# Fitting a minibinder to a flagellar synthesis protein

A tryptophan sits among the leucines and methionines on one helical face of a flagellar synthesis protein from Oxalobacteraceae. Beside this greasy patch lie a serine, a threonine and several charged residues, so a binder faces mixed chemistry. Here, a 71-residue minibinder against that surface was changed one position at a time. All the complexes were computer models, and every binding outcome was predicted from them rather than measured.

Target sequence: MDNQEIISLYETVADITDQMLAAARTGDWEQLAALESRCSSQVEIIKRNDQPREPLTQTAREHKTRIIKKILEDDRQIRDITEPWMARLSAMMKSNGTERKLAQTYGANQNG

Starting binder: MSELERIAEEIDELKEELKRRAEELDEALENADDDDDYVEVLEAAPKYRKVNLRVFRLMIEYLRLAKKEKQ

A model of the two together, with the target as the first chain:
Amino acid sequence: MDNQEIISLYETVADITDQMLAAARTGDWEQLAALESRCSSQVEIIKRNDQPREPLTQTAREHKTRIIKKILEDDRQIRDITEPWMARLSAMMKSNGTERKLAQTYGANQNG
Amino acid sequence: MSELERIAEEIDELKEELKRRAEELDEALENADDDDDYVEVLEAAPKYRKVNLRVFRLMIEYLRLAKKEKQ
């Protein structure tokens, strides 16, 4: 691929991760999952096709690095949103599990 | 076994994979110095996110069903 085609592969991923970050910020987990599938597919395309016919110019290499660093920053911000949500949901599950066990033990007795 | 218990067991199983993927991603990030290292992070991040989102959706389903049982 020529230099611009390679840069475009990474720009496509960056566009997807921007949309993923927006979905995470609004709590749209279904959209986030759909975008993740597209992101994974695009990364596979990069793995197969990031083979320049000519060496990247210094300018193109610097551009690629800037795009990759933006993608990694988007990833970090997505994780900063989802990991606290994981902890919150896990805590709610544990609290609910305790309530269920108590209701199973004592709820039937109170109803009877 | 109840449906809630089945979902909780699947979550526990996936948490082992999630831990492995998180460690792989964190190691790749920690070691990244150049463009080839950054591409390795791009590869590891989707693998982590797929498992993370799967667990996430199962937790939401667990809580939805638990609320329904209380009604």

The binder's second helix supplied most of the starting interface. Its F56 lay against the target's tryptophan, W29, while its M59 and L63 covered the stretch from M86 to M93. Binder R49 reached the target's acidic E36 and D75, and binder Y38 and L42 met another nonpolar patch around I68. Each mutant was made from, and compared with, the best sequence up to that point, called the working design.

## M to D at position 59

With M changed to D at position 59, computed binding went down sharply. The methionine, on the second helix, had nestled among target M86, L89, S90 and M93. Aspartate reached only L89 and M93, and a salt bridge between binder D26 and target R79 also disappeared. A short, charged side chain probably gave up too much water here while covering too little nonpolar surface.

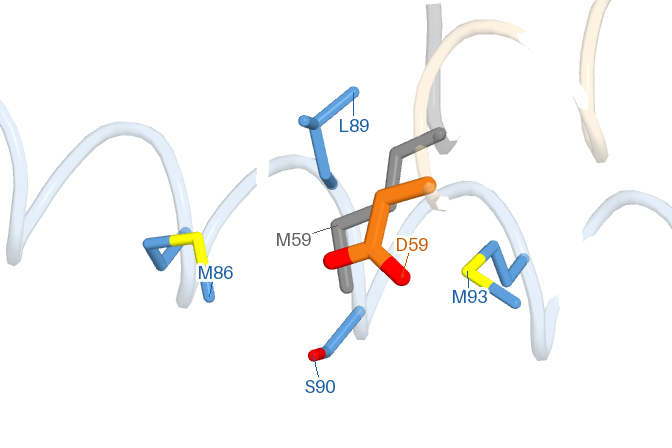
M to D at position 59, with the old side chain in gray, the new one in orange, and target M86, L89, S90 and M93 in blue. Only one of the repeated predictions is pictured each time, with dashes for its possible hydrogen bonds; some don't hold up in repeat predictions, and the text doesn't count them.

## K to R at position 70

Changing K to R at position 70 left predicted binding about the same. Near the binder's C terminus, lysine had formed a salt bridge with target E99, and arginine did likewise. Either positive group seemed to serve, and the working design kept lysine.

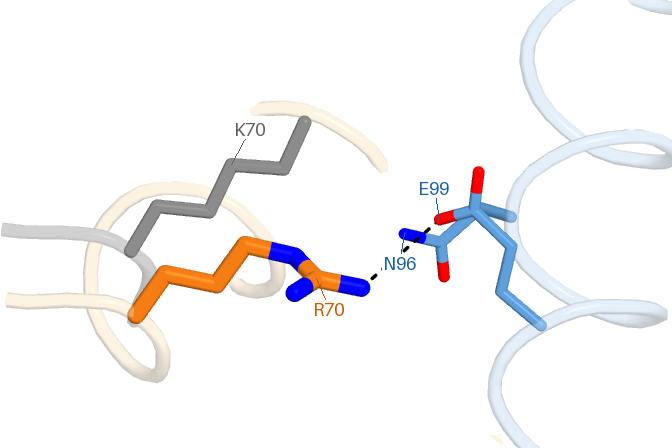
K to R at position 70, with target N96 and E99.

## N to D at position 52

The mutant with N to D at position 52 was predicted to bind much as before. Both side chains offered a hydrogen bond from the second helix to target T82, which may explain the similarity. Nearby, binder R49 lost its salt bridge to target E36 but gained contact with I78 and a hydrogen bond to the D75 backbone. Asparagine stayed.

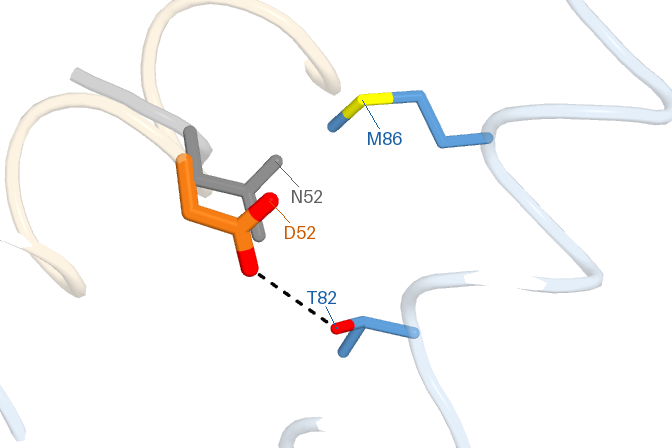
N to D at position 52, beside target T82 and M86.

## M to Q at position 59

Computed binding went up with M to Q at position 59. Glutamine preserved methionine's contacts with target L89 and M93 while adding hydrogen bonds to S90 and the backbone of M86. Binder L18 also came against target M86.

Glutamine has roughly methionine's reach and, unlike aspartate, carries no charge. It could plausibly lie along the greasy residues while its amide found the polar groups between them. Q59 entered the working design.

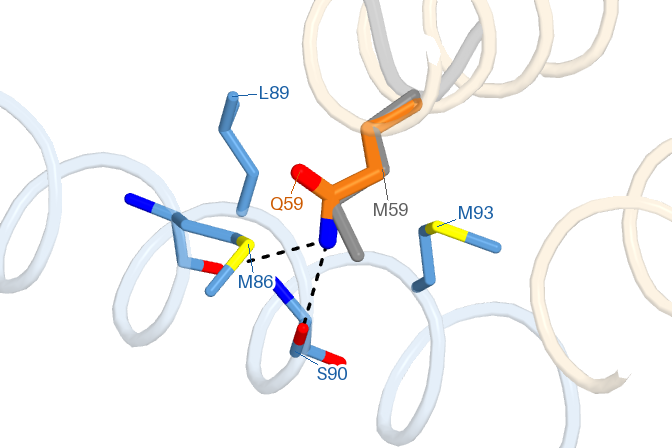
M to Q at position 59, among target M86, L89, S90 and M93.

## F to I at position 56

The next mutant, F to I at position 56, was predicted to bind better. In the working design, phenylalanine had touched target W29, W85, M86 and L89. Isoleucine gave up W85, kept the others and added T82. Elsewhere, binder R57 formed a salt bridge with target E30, and binder Y48 and Q59 settled against target E83 and M86, respectively.

The smaller, branched side chain may have let the second helix seat more closely while keeping this spot nonpolar. I56 was carried forward with Q59.

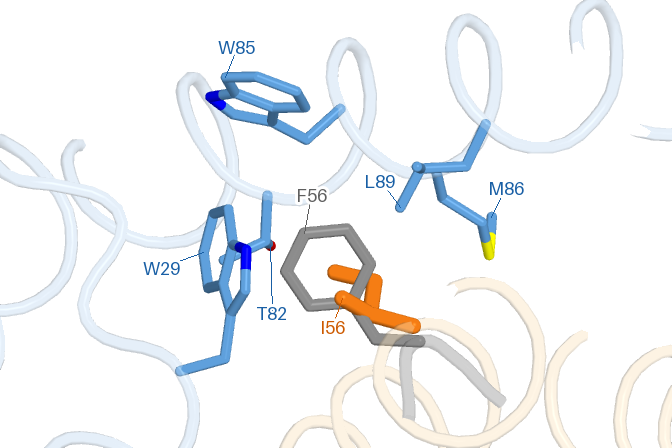
F to I at position 56, with target W29, T82, W85, M86 and L89.

## E to D at position 30

On the binder's first helix, E to D at position 30 made little difference to computed binding. Neither residue had a lasting contact with the target, so shortening the side chain at the same charge presumably disturbed little. The change was set aside.

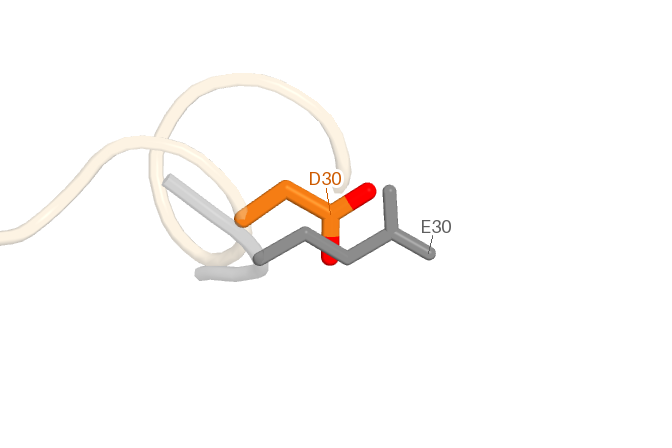
E to D at binder position 30, with no target residue near enough to show.

## Y to W at position 62

Predicted binding held steady after Y to W at position 62. Tyrosine had rested against target M93, and the larger tryptophan spanned both M93 and N96. The wider coverage, late in the second helix, brought no evident benefit, and tyrosine remained.

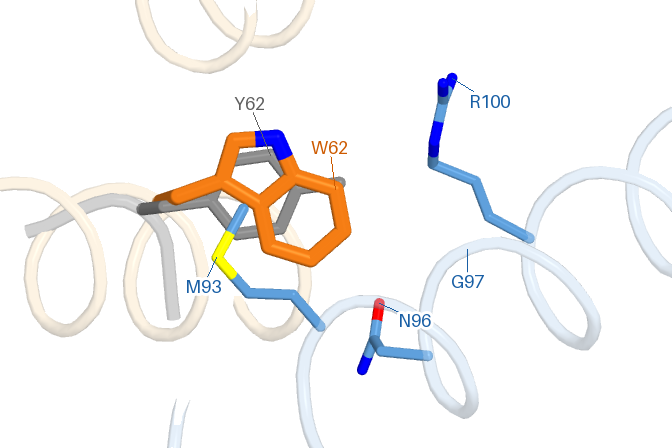
Y to W at position 62, near target M93, N96, G97 and R100.

## I to Y at position 11

The mutant carrying I to Y at position 11 was predicted to bind worse. Isoleucine had reached from the first helix to target M93. Tyrosine kept that contact and hydrogen-bonded to target S90, but binder K15 lost its own bond to that serine. Binder Y38 also parted from target L72, and binder R57 lost its salt bridge to target E30.

The new hydrogen bond thus only replaced an existing one, and the bulky ring may have nudged the binder out of position. Isoleucine was retained.

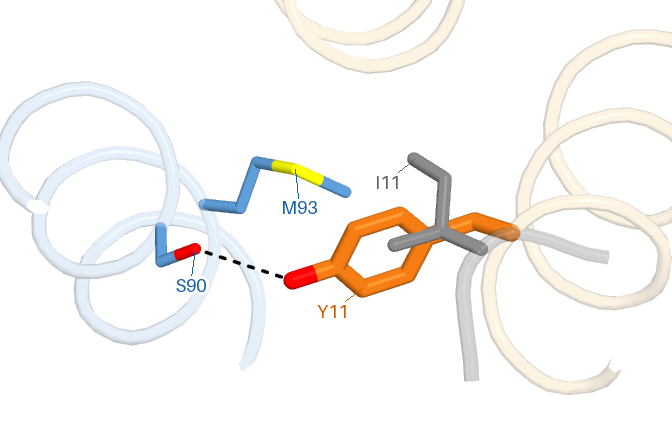
I to Y at position 11, beside target S90 and M93.

## L to Q at position 4

Changing L to Q at position 4 had no clear effect on computed binding. Near the start of the first helix, leucine had only grazed target R100, and glutamine brushed N96 and R100 just as lightly. Binder Y62 gained packing and a hydrogen bond with target N96, apparently to little effect. The working design kept leucine.

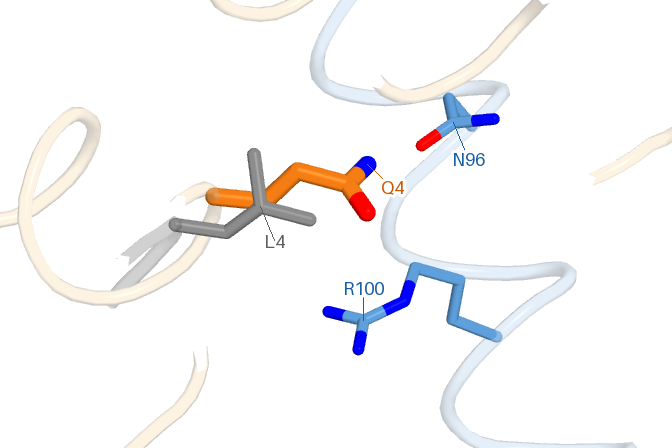
L to Q at position 4, with target N96 and R100.

## I to R at position 56

Computed binding went down with I to R at position 56. Isoleucine had fitted among target W29, T82, M86 and L89, whereas arginine kept only W29. Although binder L53 gained contact with W29, binder N52 lost its hydrogen bond to target T82, and binder Q59 its packing with M86.

A long, charged side chain seemed to suit this largely nonpolar spot less well than a compact hydrocarbon. I56 stayed in place.

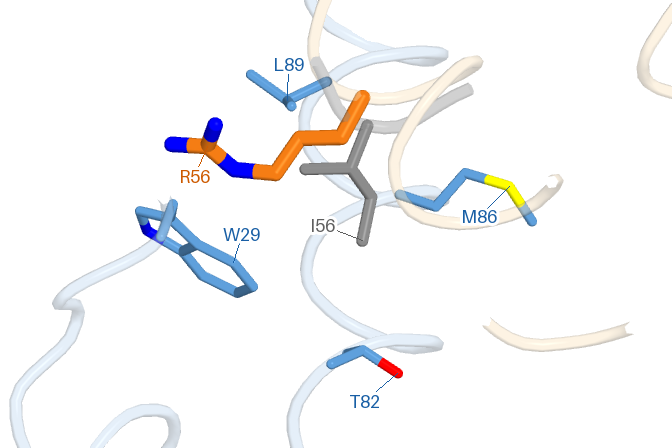
I to R at position 56, with target W29, T82, M86 and L89.

## Y to R at position 48

With Y to R at position 48, the binder was predicted to bind about equally well. Tyrosine, on the second helix, had lain against target R79 and E83 and hydrogen-bonded to the latter. Arginine made a salt bridge with E83 but brought its positive charge close to R79, which lost its salt bridge to binder D26. Attraction and repulsion may have cancelled, and the change was not kept.

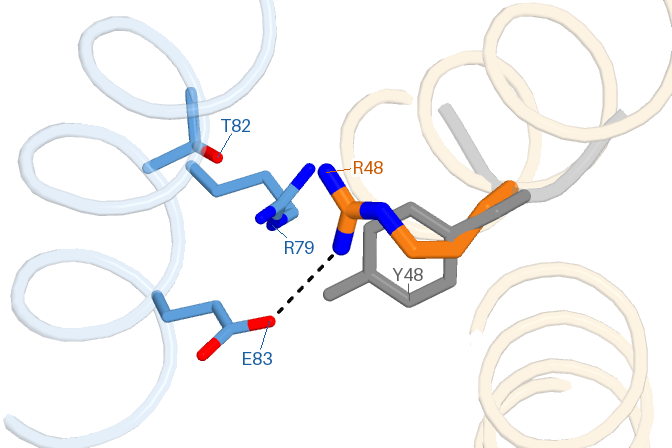
Y to R at position 48, facing target R79, T82 and E83.

## A to L at position 66

A to L at position 66 left computed binding essentially level. Alanine had scarcely reached target N96, while leucine made fuller contact, and binder K70 gained a hydrogen bond to the same residue. Covering a polar side chain near the end of the interface probably offered little hydrophobic reward. Alanine remained.

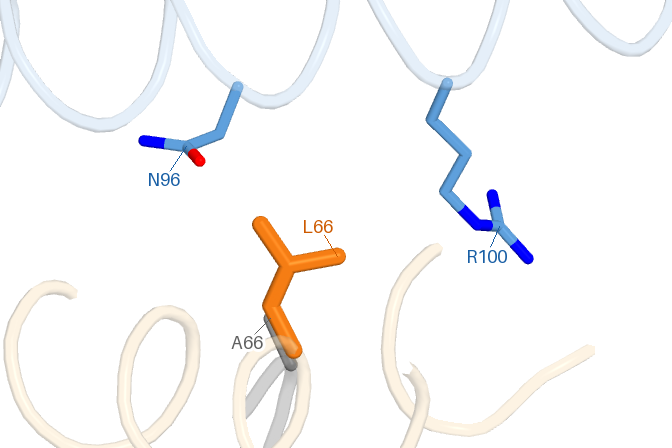
A to L at position 66, near target N96 and R100.

## L to Y at position 63

The change from L to Y at position 63 gave a mutant predicted to bind worse. Leucine had touched both target M92 and M93, but tyrosine held only M92. Farther along the second helix, binder E69 and K70 lost their salt bridges to target R100 and E99. The rigid ring may have fitted poorly against the methionines and displaced the helix end, and the working design kept leucine.

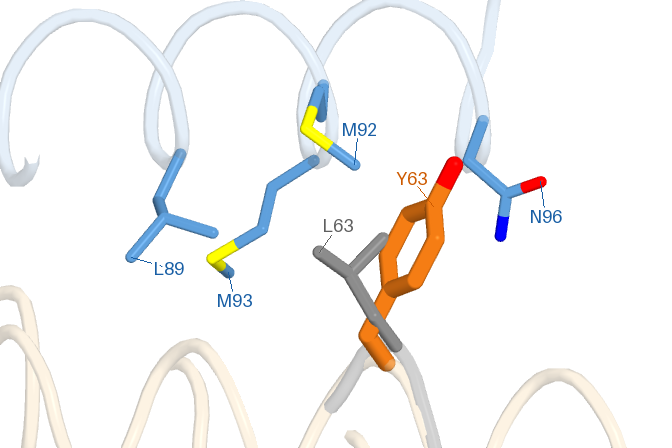
L to Y at position 63, with target L89, M92, M93 and N96.

## I to V at position 60

Predicted binding hardly moved with I to V at position 60. Both branched side chains touched target L89, suggesting that isoleucine's extra carbon mattered little on this turn of the second helix. Valine was not adopted.

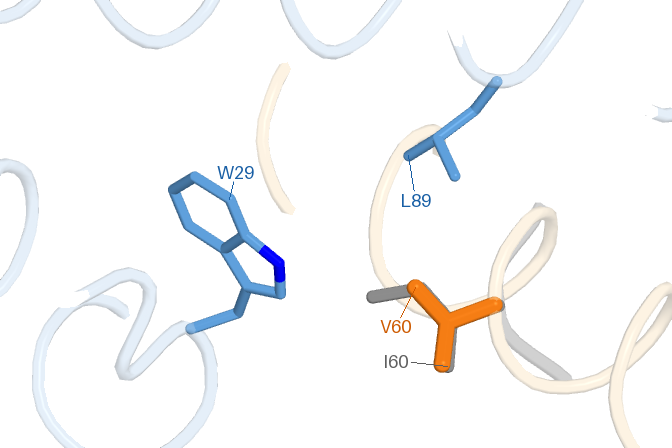
I to V at position 60, beside target W29 and L89.

## E to I at position 69

After E to I at position 69, computed binding was about unchanged. Glutamate had formed a salt bridge with target R100, and isoleucine found no consistent partner. A charge pair near the binder's tip may be worth little because water competes for both residues. Glutamate stayed.

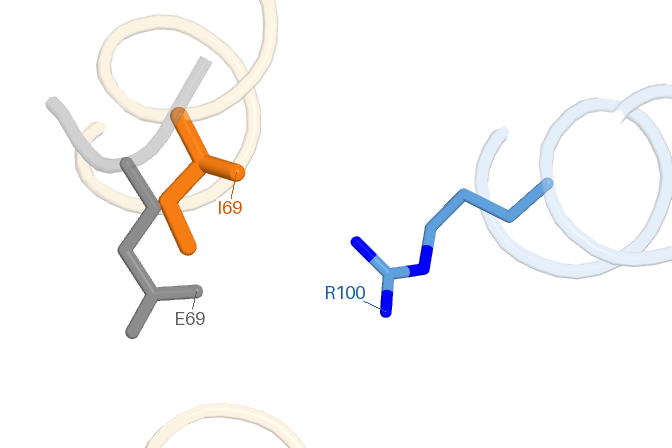
E to I at position 69, with target R100.

## R to W at position 49

R to W at position 49 sent computed binding down. From the second helix, arginine had stretched along target M20 and E36, making salt bridges with E36 and D75. Tryptophan instead lay against D75, I78, R79 and T82, with a hydrogen bond to D75. Binder E43 also lost its salt bridge to target K47, and binder Y48 its packing with E83.

The neutral ring found new neighbours but probably could not replace a positive charge between acidic residues. Arginine was kept.

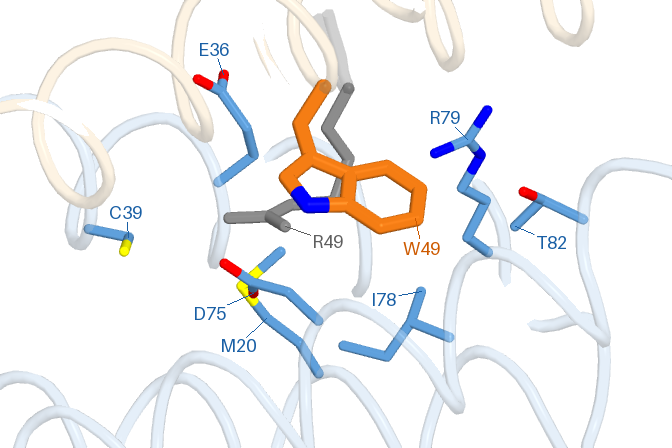
R to W at position 49, with target residues including M20, E36, D75, I78, R79 and T82.

## L to D at position 25

The mutant with L to D at position 25 was predicted to bind about as well as the working design. Leucine, on the first helix, had only skimmed target R79, and aspartate made no lasting contact, so there was probably little to lose.

Elsewhere, binder Y38 traded target L72 for T65, binder E43 exchanged its salt bridge to K47 for contact with V43, and binder Y48 lost its packing with E83. Leucine remained.

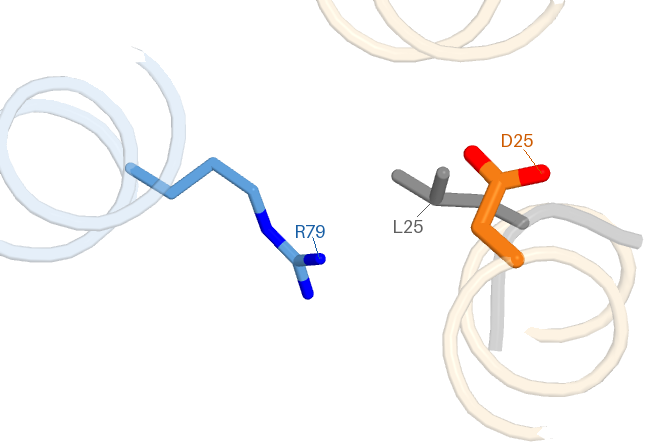
L to D at position 25, near target R79.

## The final design

The best design combined M to Q at position 59 with F to I at position 56. It was predicted to bind far better than the start, and its interface was modelled with confidence.

Final binder: MSELERIAEEIDELKEELKRRAEELDEALENADDDDDYVEVLEAAPKYRKVNLRVIRLQIEYLRLAKKEKQ

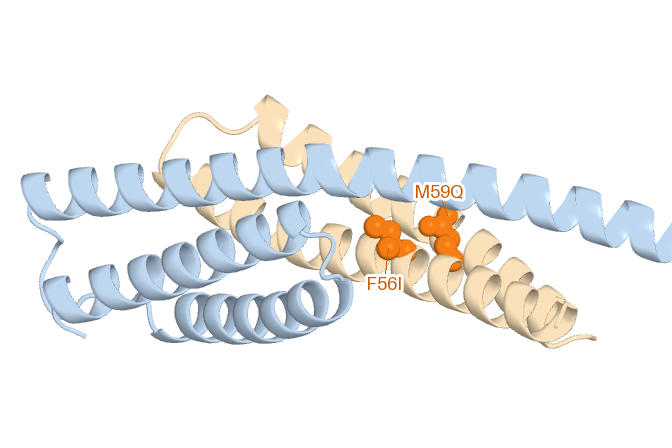
The final complex, with the target in pale blue, the binder in pale orange and the changed side chains, I56 and Q59, as orange spheres.

## What this target wants from a binder

The predictions favored a close fit between the binder's second helix and the target surface around W29, M86, L89 and M93. At binder position 56, compact, nonpolar isoleucine did better than phenylalanine or arginine. At position 59, they favored neutral glutamine, long enough to cover the greasy residues and able to hydrogen-bond with target S90 and the M86 backbone.

Around that core, the models preferred arginine at binder position 49, facing target E36 and D75, and aliphatic side chains at positions 11 and 63, against target M93. Binder Y38 and L42 covered the other nonpolar patch, though their importance went untested.

The changes to avoid, by these predictions, were charged residues such as arginine at 56 or aspartate at 59, and bulky aromatic replacements at 11, 49 and 63. Positions 48, 52, 60 and 62 tolerated the alternatives tried, and changes near the binder's ends did little to computed binding, even when they added a contact or removed a salt bridge.